# Mutating a nanobody against the acetolactate synthase small subunit

The target was the small subunit of acetolactate synthase from Spirochaetia, possibly a single domain of it, and the binder was a 124-residue nanobody.

Target sequence: MRTRSRKSNTLTSVNTRAGKENRYKQYAISLYVSNKPGVLIRIALVFARRGYNIDSLAVSSANDPSFSWMHIVASGDEGTLDQILRQLEKLVDVIKAEPHVYDNALERELALVKIRASLKERTQILEIAHALTCRIADVSETTITLELAGSPGKIDTLHAMVAEFDILEFIRTGKIMLPRGEEAGVGTAGGR

Starting nanobody: QVQLVESGGGLVQPGGSLRLSCAASGFTSSLGNMGWFRQDPGKEREFVAALSLLSGRTAYADSVKGRFTISRDNAKNTLYLQMNNPKPEDTAVYYCARTAFYVRDPRAFEYAYWGQGTQVTVSS

Modelled complex:
Amino acid sequence: MRTRSRKSNTLTSVNTRAGKENRYKQYAISLYVSNKPGVLIRIALVFARRGYNIDSLAVSSANDPSFSWMHIVASGDEGTLDQILRQLEKLVDVIKAEPHVYDNALERELALVKIRASLKERTQILEIAHALTCRIADVSETTITLELAGSPGKIDTLHAMVAEFDILEFIRTGKIMLPRGEEAGVGTAGGR
Amino acid sequence: QVQLVESGGGLVQPGGSLRLSCAASGFTSSLGNMGWFRQDPGKEREFVAALSLLSGRTAYADSVKGRFTISRDNAKNTLYLQMNNPKPEDTAVYYCARTAFYVRDPRAFEYAYWGQGTQVTVSS
């Protein structure tokens, strides 16, 4: 299987001028926001104006349907996260904001992968699914579809283990994040 | 590990001034909100003032606006409450508190970390 390397348009991670080295860093941010039209666009613009690329976005209604939670993974220049957070604080619809820079958060993501498989290959794929505790979401005469809910790293492992097969579709949701233990996160129900 | 320690409480005359301090230590993040709350025995904690550690935005309870000022010293990681023109009604135990992350309208339940409190008594 030949796979083209996906390179960022940005070559700044290892290229330095005399003086300070510039590095792109990836940050995860959880938001609790008003569930109104236009809120997502305004949030995305905060990242874009500061040169951050949004790598993944997961959004869903909160327990109170007037609000939503958002989990954003974004990358950009080191040291600009504070500026993004300052801009998010200015948005009236941003009710809570939690950057996950220093915390050991629980991270989860869902993936579905459809693979074209011969009868021989099906046996190998089922062994991989068992090893990673995948569910079998669908089976046809020529395809098998795996479902895996787990850490982003576990989903990366699944992708790597099935890479030699004819992958027809590989879809992943992006991660959601929840503080470990007794710490409250942005998804905490208000008033309690 | 994490700790908030209030100081500066005591007796004060009506119309005088008093400055409360709250030293924060052990926190790995400098983000979120810090605030002052107060409580009379047998009553619920009352919001006094808060600020965002990142932006410096402040909020005050109506009962203290114009008299109390919240501020902080980033270098010392210390929060202050300057209490000017205190009234007998301001007598309470004052608590320093901090959230784990930014909250636009922080009510008491949003604060994860609390100090032990410091007594302020305004003489009658």

The site included a target helix bearing D82, L85, R86, E89 and K90, a loop through L91, V92 and V94, a strand from I95 to P99, and the tail near G185. In the starting design, the nanobody's CDR2 met the helix, CDR3 ran along the strand and reached the tail, and CDR1 lay between helix and strand. Numbering is sequential along each chain and follows no antibody scheme.

All structures and binding changes here were computed, and none was measured. Each design was made from the baseline, meaning the best design up to that point, and compared with it.

## 1. R57M and Y102F

The binder bearing R57M and Y102F was predicted to stick to the target better than the starting baseline. In CDR2, R57 had hydrogen-bonded to the backbone of target E89, whereas methionine lay against E89 and K90. In CDR3, F102 kept the tyrosine's contacts with target E89 and A97, including the backbone hydrogen bond to A97, and added K96. Binder S55 also settled against E89.

Charged residues have greasy stems, which may have suited these less polar side chains. Neither mutation could be credited alone, and both entered the baseline.

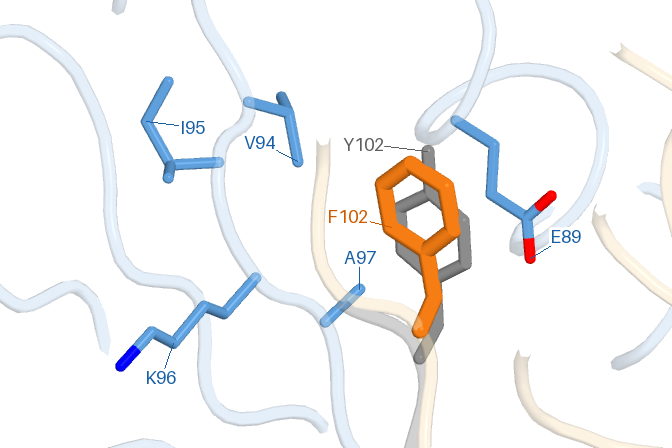
Y102F beside target E89, K96 and A97, with the old side chain in gray, the new one in orange and target residues in blue. Here and below, any dashes link polar atoms that lie close in one sampled model; a bond that most other predictions lack is treated as absent in the text.

## 2. S55L

According to the structural model, S55L greatly decreased binding, and no reliable complex emerged. Serine 55 in CDR2 had nestled against target E89 and hydrogen-bonded to it. Leucine is larger and has no hydroxyl, so it probably deprived the glutamate of a polar partner. The baseline kept serine.

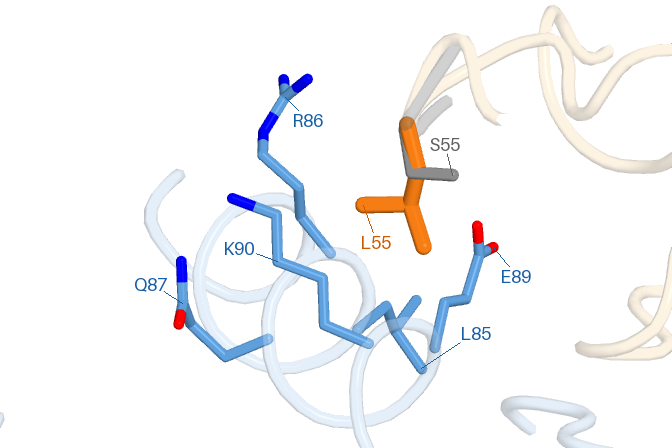
S55L laid onto the baseline pose, near target R86, E89 and K90.

## 3. L54E

The predicted outcome of L54E was a severely destabilized complex, with no dependable placement of the binder. L54 in CDR2 had rested on target D82, L85, R86 and E89, its backbone hydrogen-bonded to R86. Although R86 is positive, a glutamate here would face two acidic residues and a leucine, which plausibly explains the loss. The mutation was dropped.

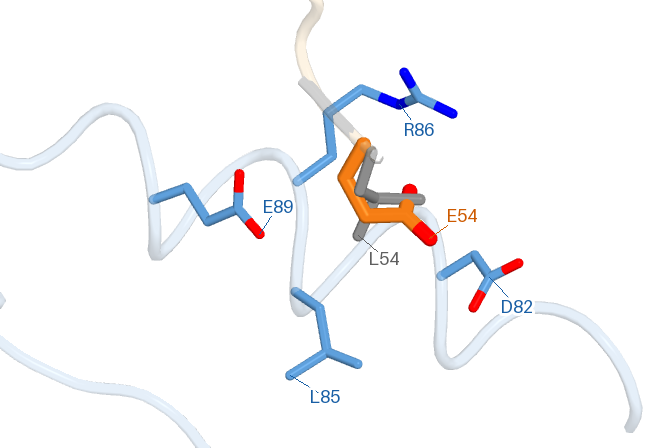
L54E overlaid on the baseline pose, with target D82, L85, R86 and E89.

## 4. S55V and F101V

In this binder, S55V and F101V sharply reduced predicted binding. V55 still touched target E89 but could not hydrogen-bond through its side chain. In CDR3, F101 had spanned target K96, E98, G185 and V186, while valine reached only E98. Binder S52 also lost its hydrogen bond to E89, and L54 and M57 lost contact with D82 and E89, respectively. Both the helix and strand contacts thinned, so the blame could not be divided. Neither mutation was kept.

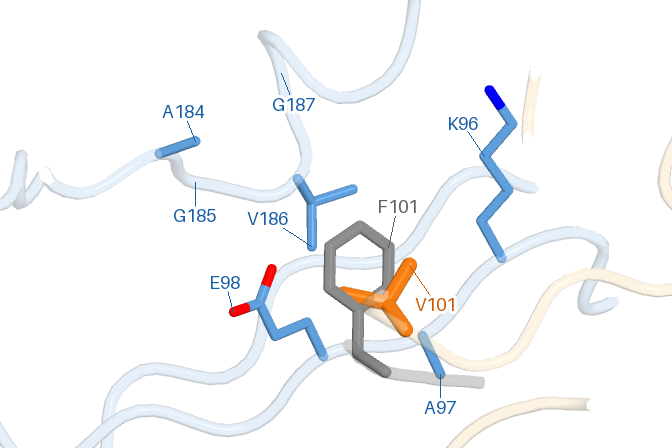
F101V with target K96, E98, G185 and V186.

## 5. R104I

In the presence of R104I, modelled binding appeared greatly diminished, and the binder's position became uncertain. R104 in CDR3 had hydrogen-bonded to the backbone of target E89, L91, V92 and V94, leaned on V92 and I95, and paired its own backbone with I95. Backbone carbonyls at the end of a helix are good partners for arginine's positive tip. Isoleucine offers neither that reach nor side-chain donors, and arginine stayed.

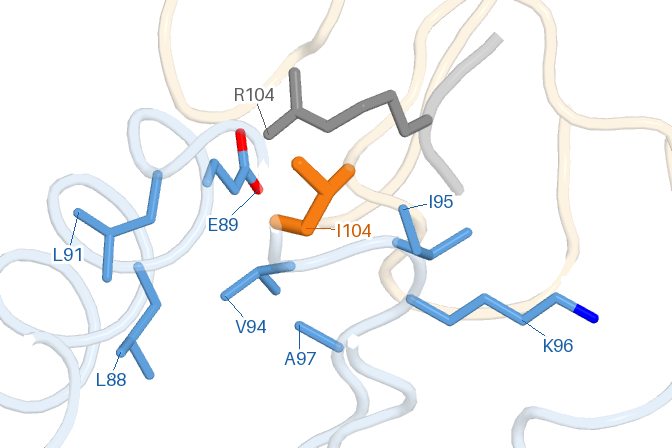
R104I placed on the baseline pose, among target E89, L91, V94 and I95.

## 6. F101L and F102R

The binder bearing F101L and F102R was expected to stick far less well than the baseline, and it yielded no trustworthy pose. The two phenylalanines had covered target K96, A97 and E98, with F101 also reaching the tail and F102 reaching E89. Losing both flat rings, or bringing a positive charge near K96, might have been responsible, but the paired change could not distinguish these ideas. Both rings were retained.

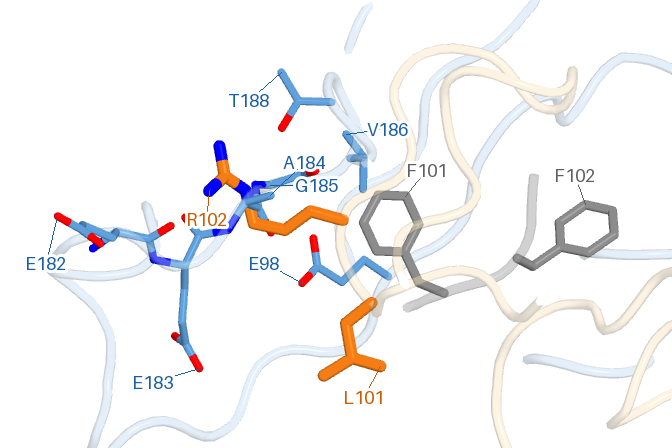
F101L and F102R superimposed on the baseline pose, with target E98, A184, G185 and V186.

## 7. R104Y

According to the model, R104Y decreased binding drastically and left no convincing arrangement of the two proteins. Tyrosine can donate a hydrogen bond, but its rigid ring and lone hydroxyl could hardly reproduce arginine's network with the target backbone from E89 to V94. Together with R104I, this suggested that bulk was no substitute for arginine's charge and geometry. The baseline stood.

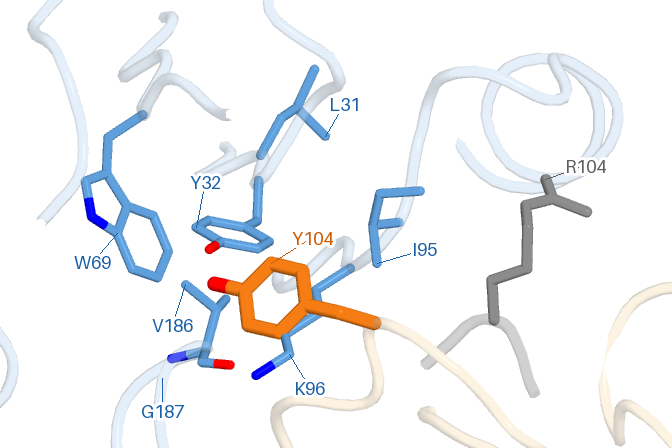
R104Y laid onto the baseline pose, with target residues including W69, I95, K96 and V186.

## 8. F101Y

The computed outcome of F101Y was a complex about as stable as the baseline. Tyrosine stayed against target K96 and E98 but gave up G185 and V186. Binder L31 also lost contact with target L85, and M57 with E89. This suggested that a ring over the strand mattered more than touching the tail. With no clear gain, phenylalanine remained.

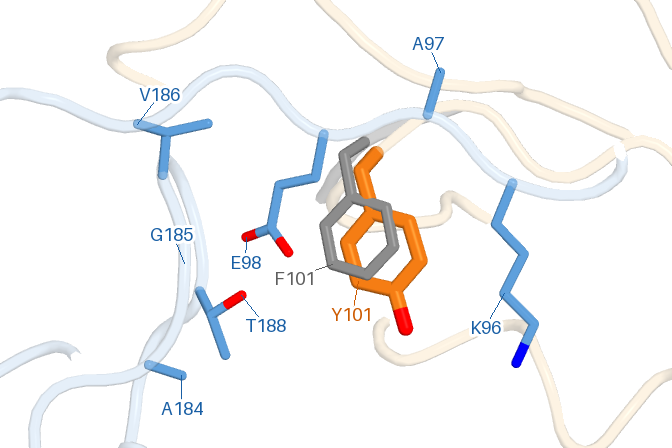
F101Y near target K96, E98, G185 and V186.

## 9. S52F

In this binder, S52F cut predicted binding steeply, and the model could not settle on a pose. S52 in CDR2 had been another hydrogen-bond partner of target E89. Phenylalanine removed the hydroxyl and probably crowded a space suited to a small residue. It was not carried forward.

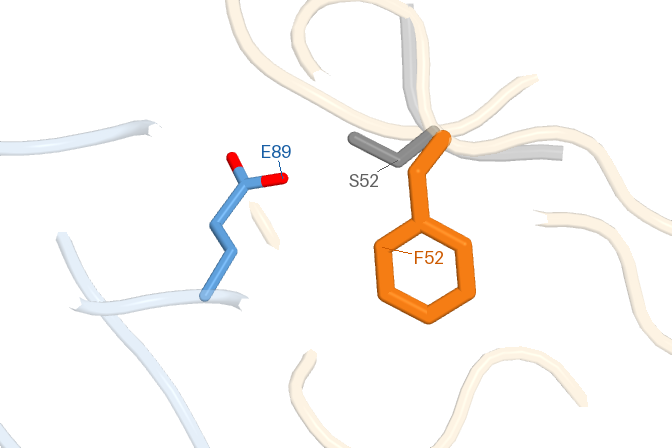
S52F overlaid on the baseline pose, beside target E89.

## 10. M57D

In the presence of M57D, computed binding appeared much diminished, with no credible docking geometry. Methionine had lain along target E89 and K90. Aspartate would put a negative charge close to E89, and repulsion there may have outweighed any attraction to K90. The baseline kept methionine.

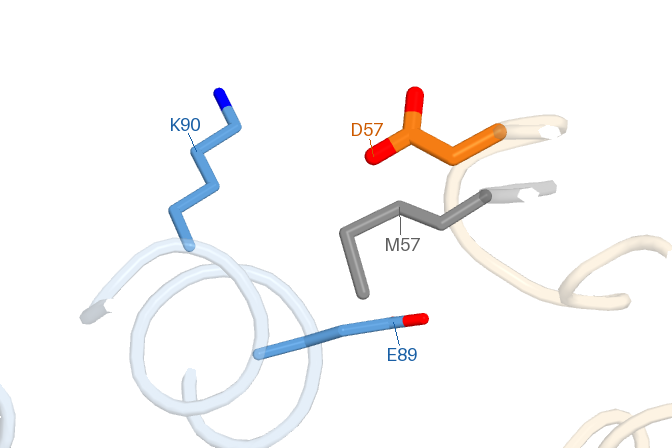
M57D with target E89 and K90.

## 11. F109D

The binder bearing F109D was predicted to stick to the target better than the baseline. F109 in CDR3 had only grazed target G190 and G191, and aspartate made no lasting contact with the target. The contacts therefore did not explain the gain, although replacing a little-used hydrophobic ring with a water-friendly group is chemically reasonable. F109D joined the baseline.

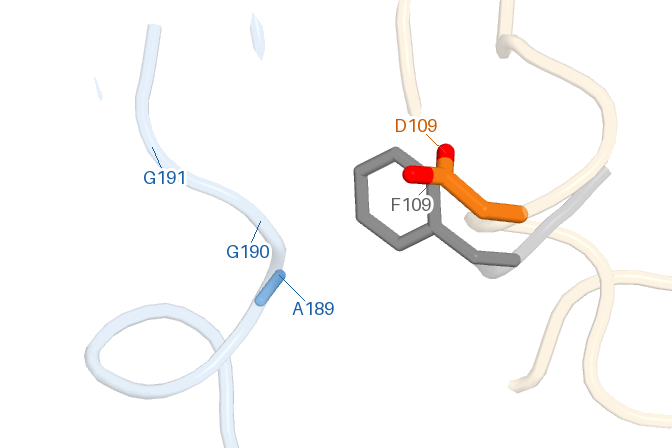
F109D near target A189, G190 and G191.

## 12. L31F

According to the structural model, L31F increased binding. Leucine in CDR1 had touched target L85 and P99, and phenylalanine kept both while extending to target V101. Binder S30 gained a hydrogen bond to target D82, while L54 lost contact with E89. The larger ring seemed to cover this hydrophobic patch more fully, and L31F became part of the baseline.

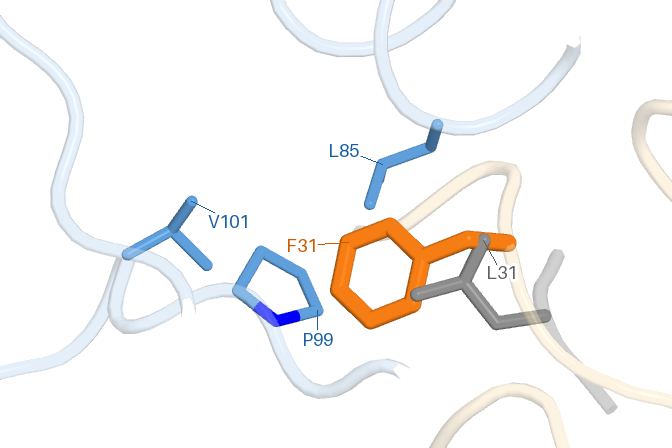
L31F against target L85, P99 and V101.

## 13. S30I and F102Y

The predicted outcome of S30I with F102Y was a less stable complex. Isoleucine in CDR1 lost serine's hydrogen bond to target D82 and merely brushed that residue. Binder Y102 kept the ring's existing contacts, touched target K96 and added a hydrogen bond to the E89 backbone, while F101 lost a contact it had by then made with A97. A greasy group beside an aspartate was one possible cause, but neither mutation was isolated. Both were discarded.

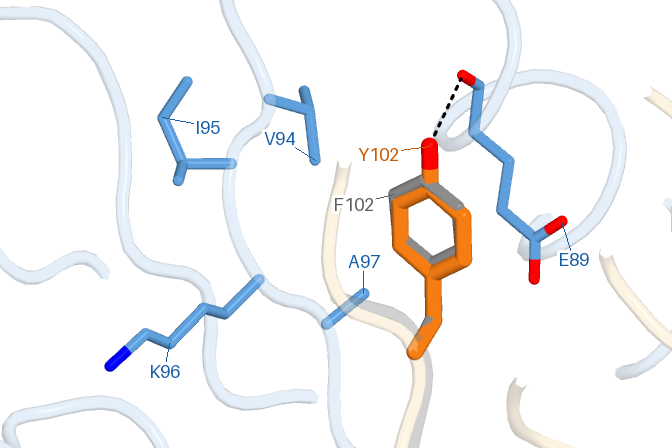
F102Y with target E89, K96 and A97.

## 14. S30A and F31L

In this binder, S30A and F31L reduced modelled binding. A30 had no steady contact with target D82, and L31 still met target L85 and P99 but fell short of V101. Binder L54 regained E89, while F101 lost A97. The result agreed with the earlier benefit of phenylalanine at 31, though the missing serine may also have contributed. The baseline was unchanged.

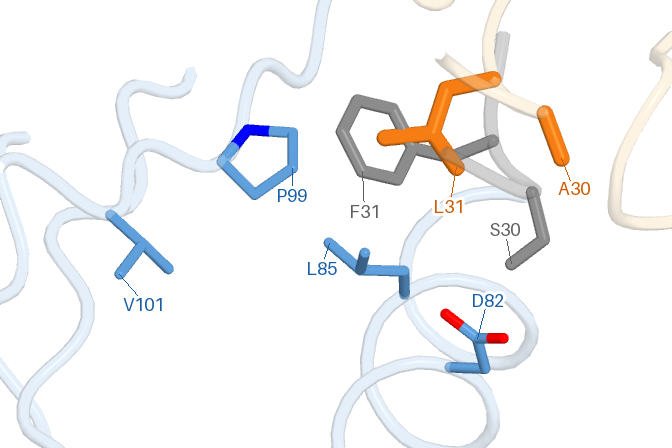
S30A and F31L with target D82, L85, P99 and V101.

## 15. S55R and F102M

In the presence of S55R and F102M, predicted binding appeared diminished. R55 lay against target E89 and K90 without serine's hydrogen bonds to E89, and it formed no salt bridge despite its charge. M102 preserved the contacts with target E89 and A97, including the backbone pairing, and added V94. Elsewhere, binder F31 gained A97, but S30 lost its bond to D82 and M57 lost E89.

As in the other designs lacking S55, the missing hydroxyl was a plausible cause, though M102 could have shared responsibility. Neither mutation was adopted.

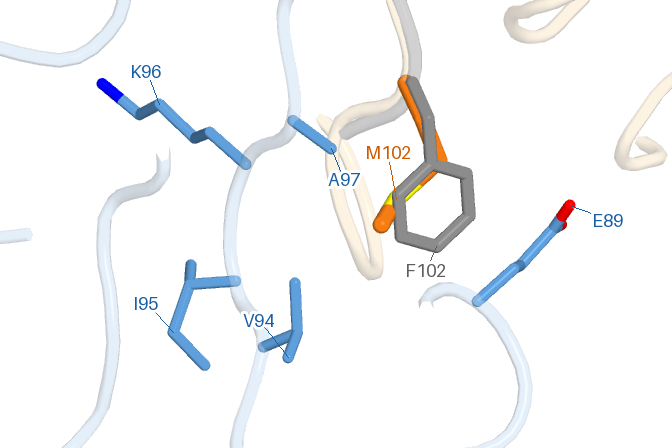
F102M beside target E89, V94 and A97.

## 16. Y111F

The binder bearing Y111F was expected to stick about as well as the baseline. Neither residue at this CDR3 position made persistent contact with the target, so removing the hydroxyl presumably had little to disturb. Tyrosine was kept.

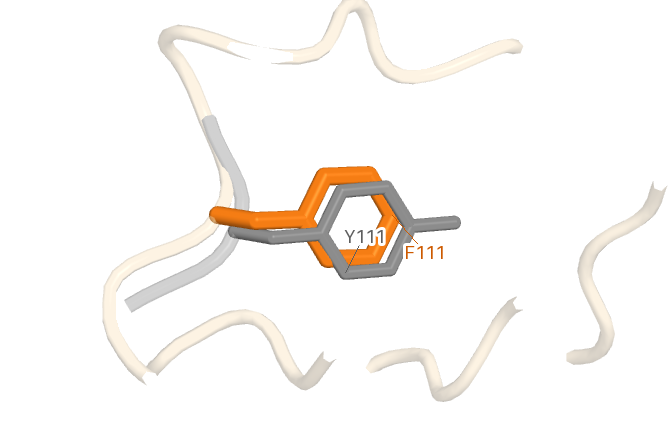
Y111F, with no target residue close enough to be drawn.

## 17. L54F

According to the model, L54F strongly decreased binding. Phenylalanine still touched target D82 and L85, but both the side-chain contact and the backbone hydrogen bond with R86 disappeared. Binder S30 lost its bond to D82 as well. With charged glutamate and hydrophobic phenylalanine both faring poorly, this spot seemed to need leucine's shape as well as its nonpolar character. Leucine stayed.

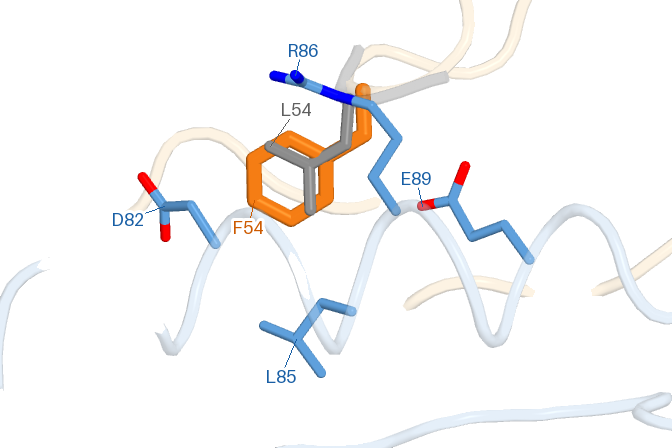
L54F among target D82, L85, R86 and E89.

## 18. M57A

The computed outcome of M57A was a complex of essentially unchanged stability. Alanine gave up methionine's contact with target E89. Binder S55 lost its close fit and backbone hydrogen bond to E89, and S30 lost its bond to D82, so these interactions seemed dispensable here. The result also suggested that M57D had suffered from its charge more than from losing methionine. The baseline retained M57.

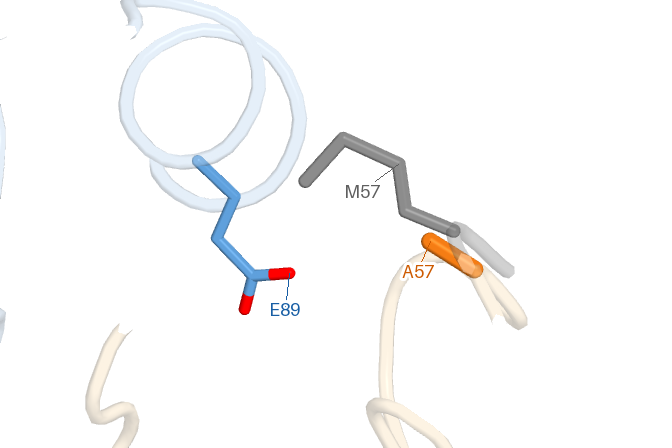
M57A near target E89.

## The final design

The best design overall was design 12, which carried L31F, R57M, Y102F and F109D. It was predicted to bind far better than the starting nanobody, with a confidently modelled interface.

Final nanobody: QVQLVESGGGLVQPGGSLRLSCAASGFTSSFGNMGWFRQDPGKEREFVAALSLLSGMTAYADSVKGRFTISRDNAKNTLYLQMNNPKPEDTAVYYCARTAFFVRDPRADEYAYWGQGTQVTVSS

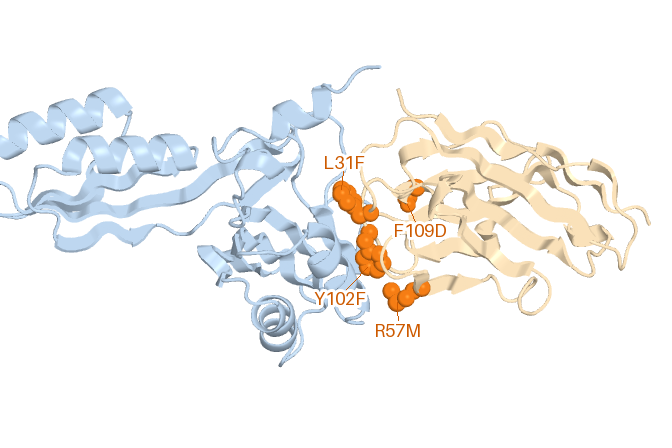
The whole final complex, with the target in pale blue, the binder in pale orange and the side chains that differ from the start as orange spheres.

## What this target wants from a binder

The predictions favored arginine at binder position 104, bonded to the target backbone from E89 to V94. They also favored small hydroxyl-bearing residues at 52 and 55, facing target E89, and leucine at 54, against D82, L85 and R86. Every design that replaced one of these had weaker predicted binding.

Along the target strand, the predictions favored phenylalanine or tyrosine at binder position 101, and phenylalanine at 102, although that position was never changed alone. Binder V103 and E110, which met target K96 through packing and a salt bridge respectively, went untested. In CDR1, phenylalanine at 31 suited the patch of target L85, P99 and V101, while the value of serine at 30 remained uncertain.

The edges allowed more freedom: position 57 accepted methionine or alanine, 111 accepted tyrosine or phenylalanine, and 109 did better as aspartate than as phenylalanine. The changes to avoid, according to the predictions, were acidic residues at 54 or 57, large rings at 52 or 54, greasy side chains at 55, and loss of the arginine at 104.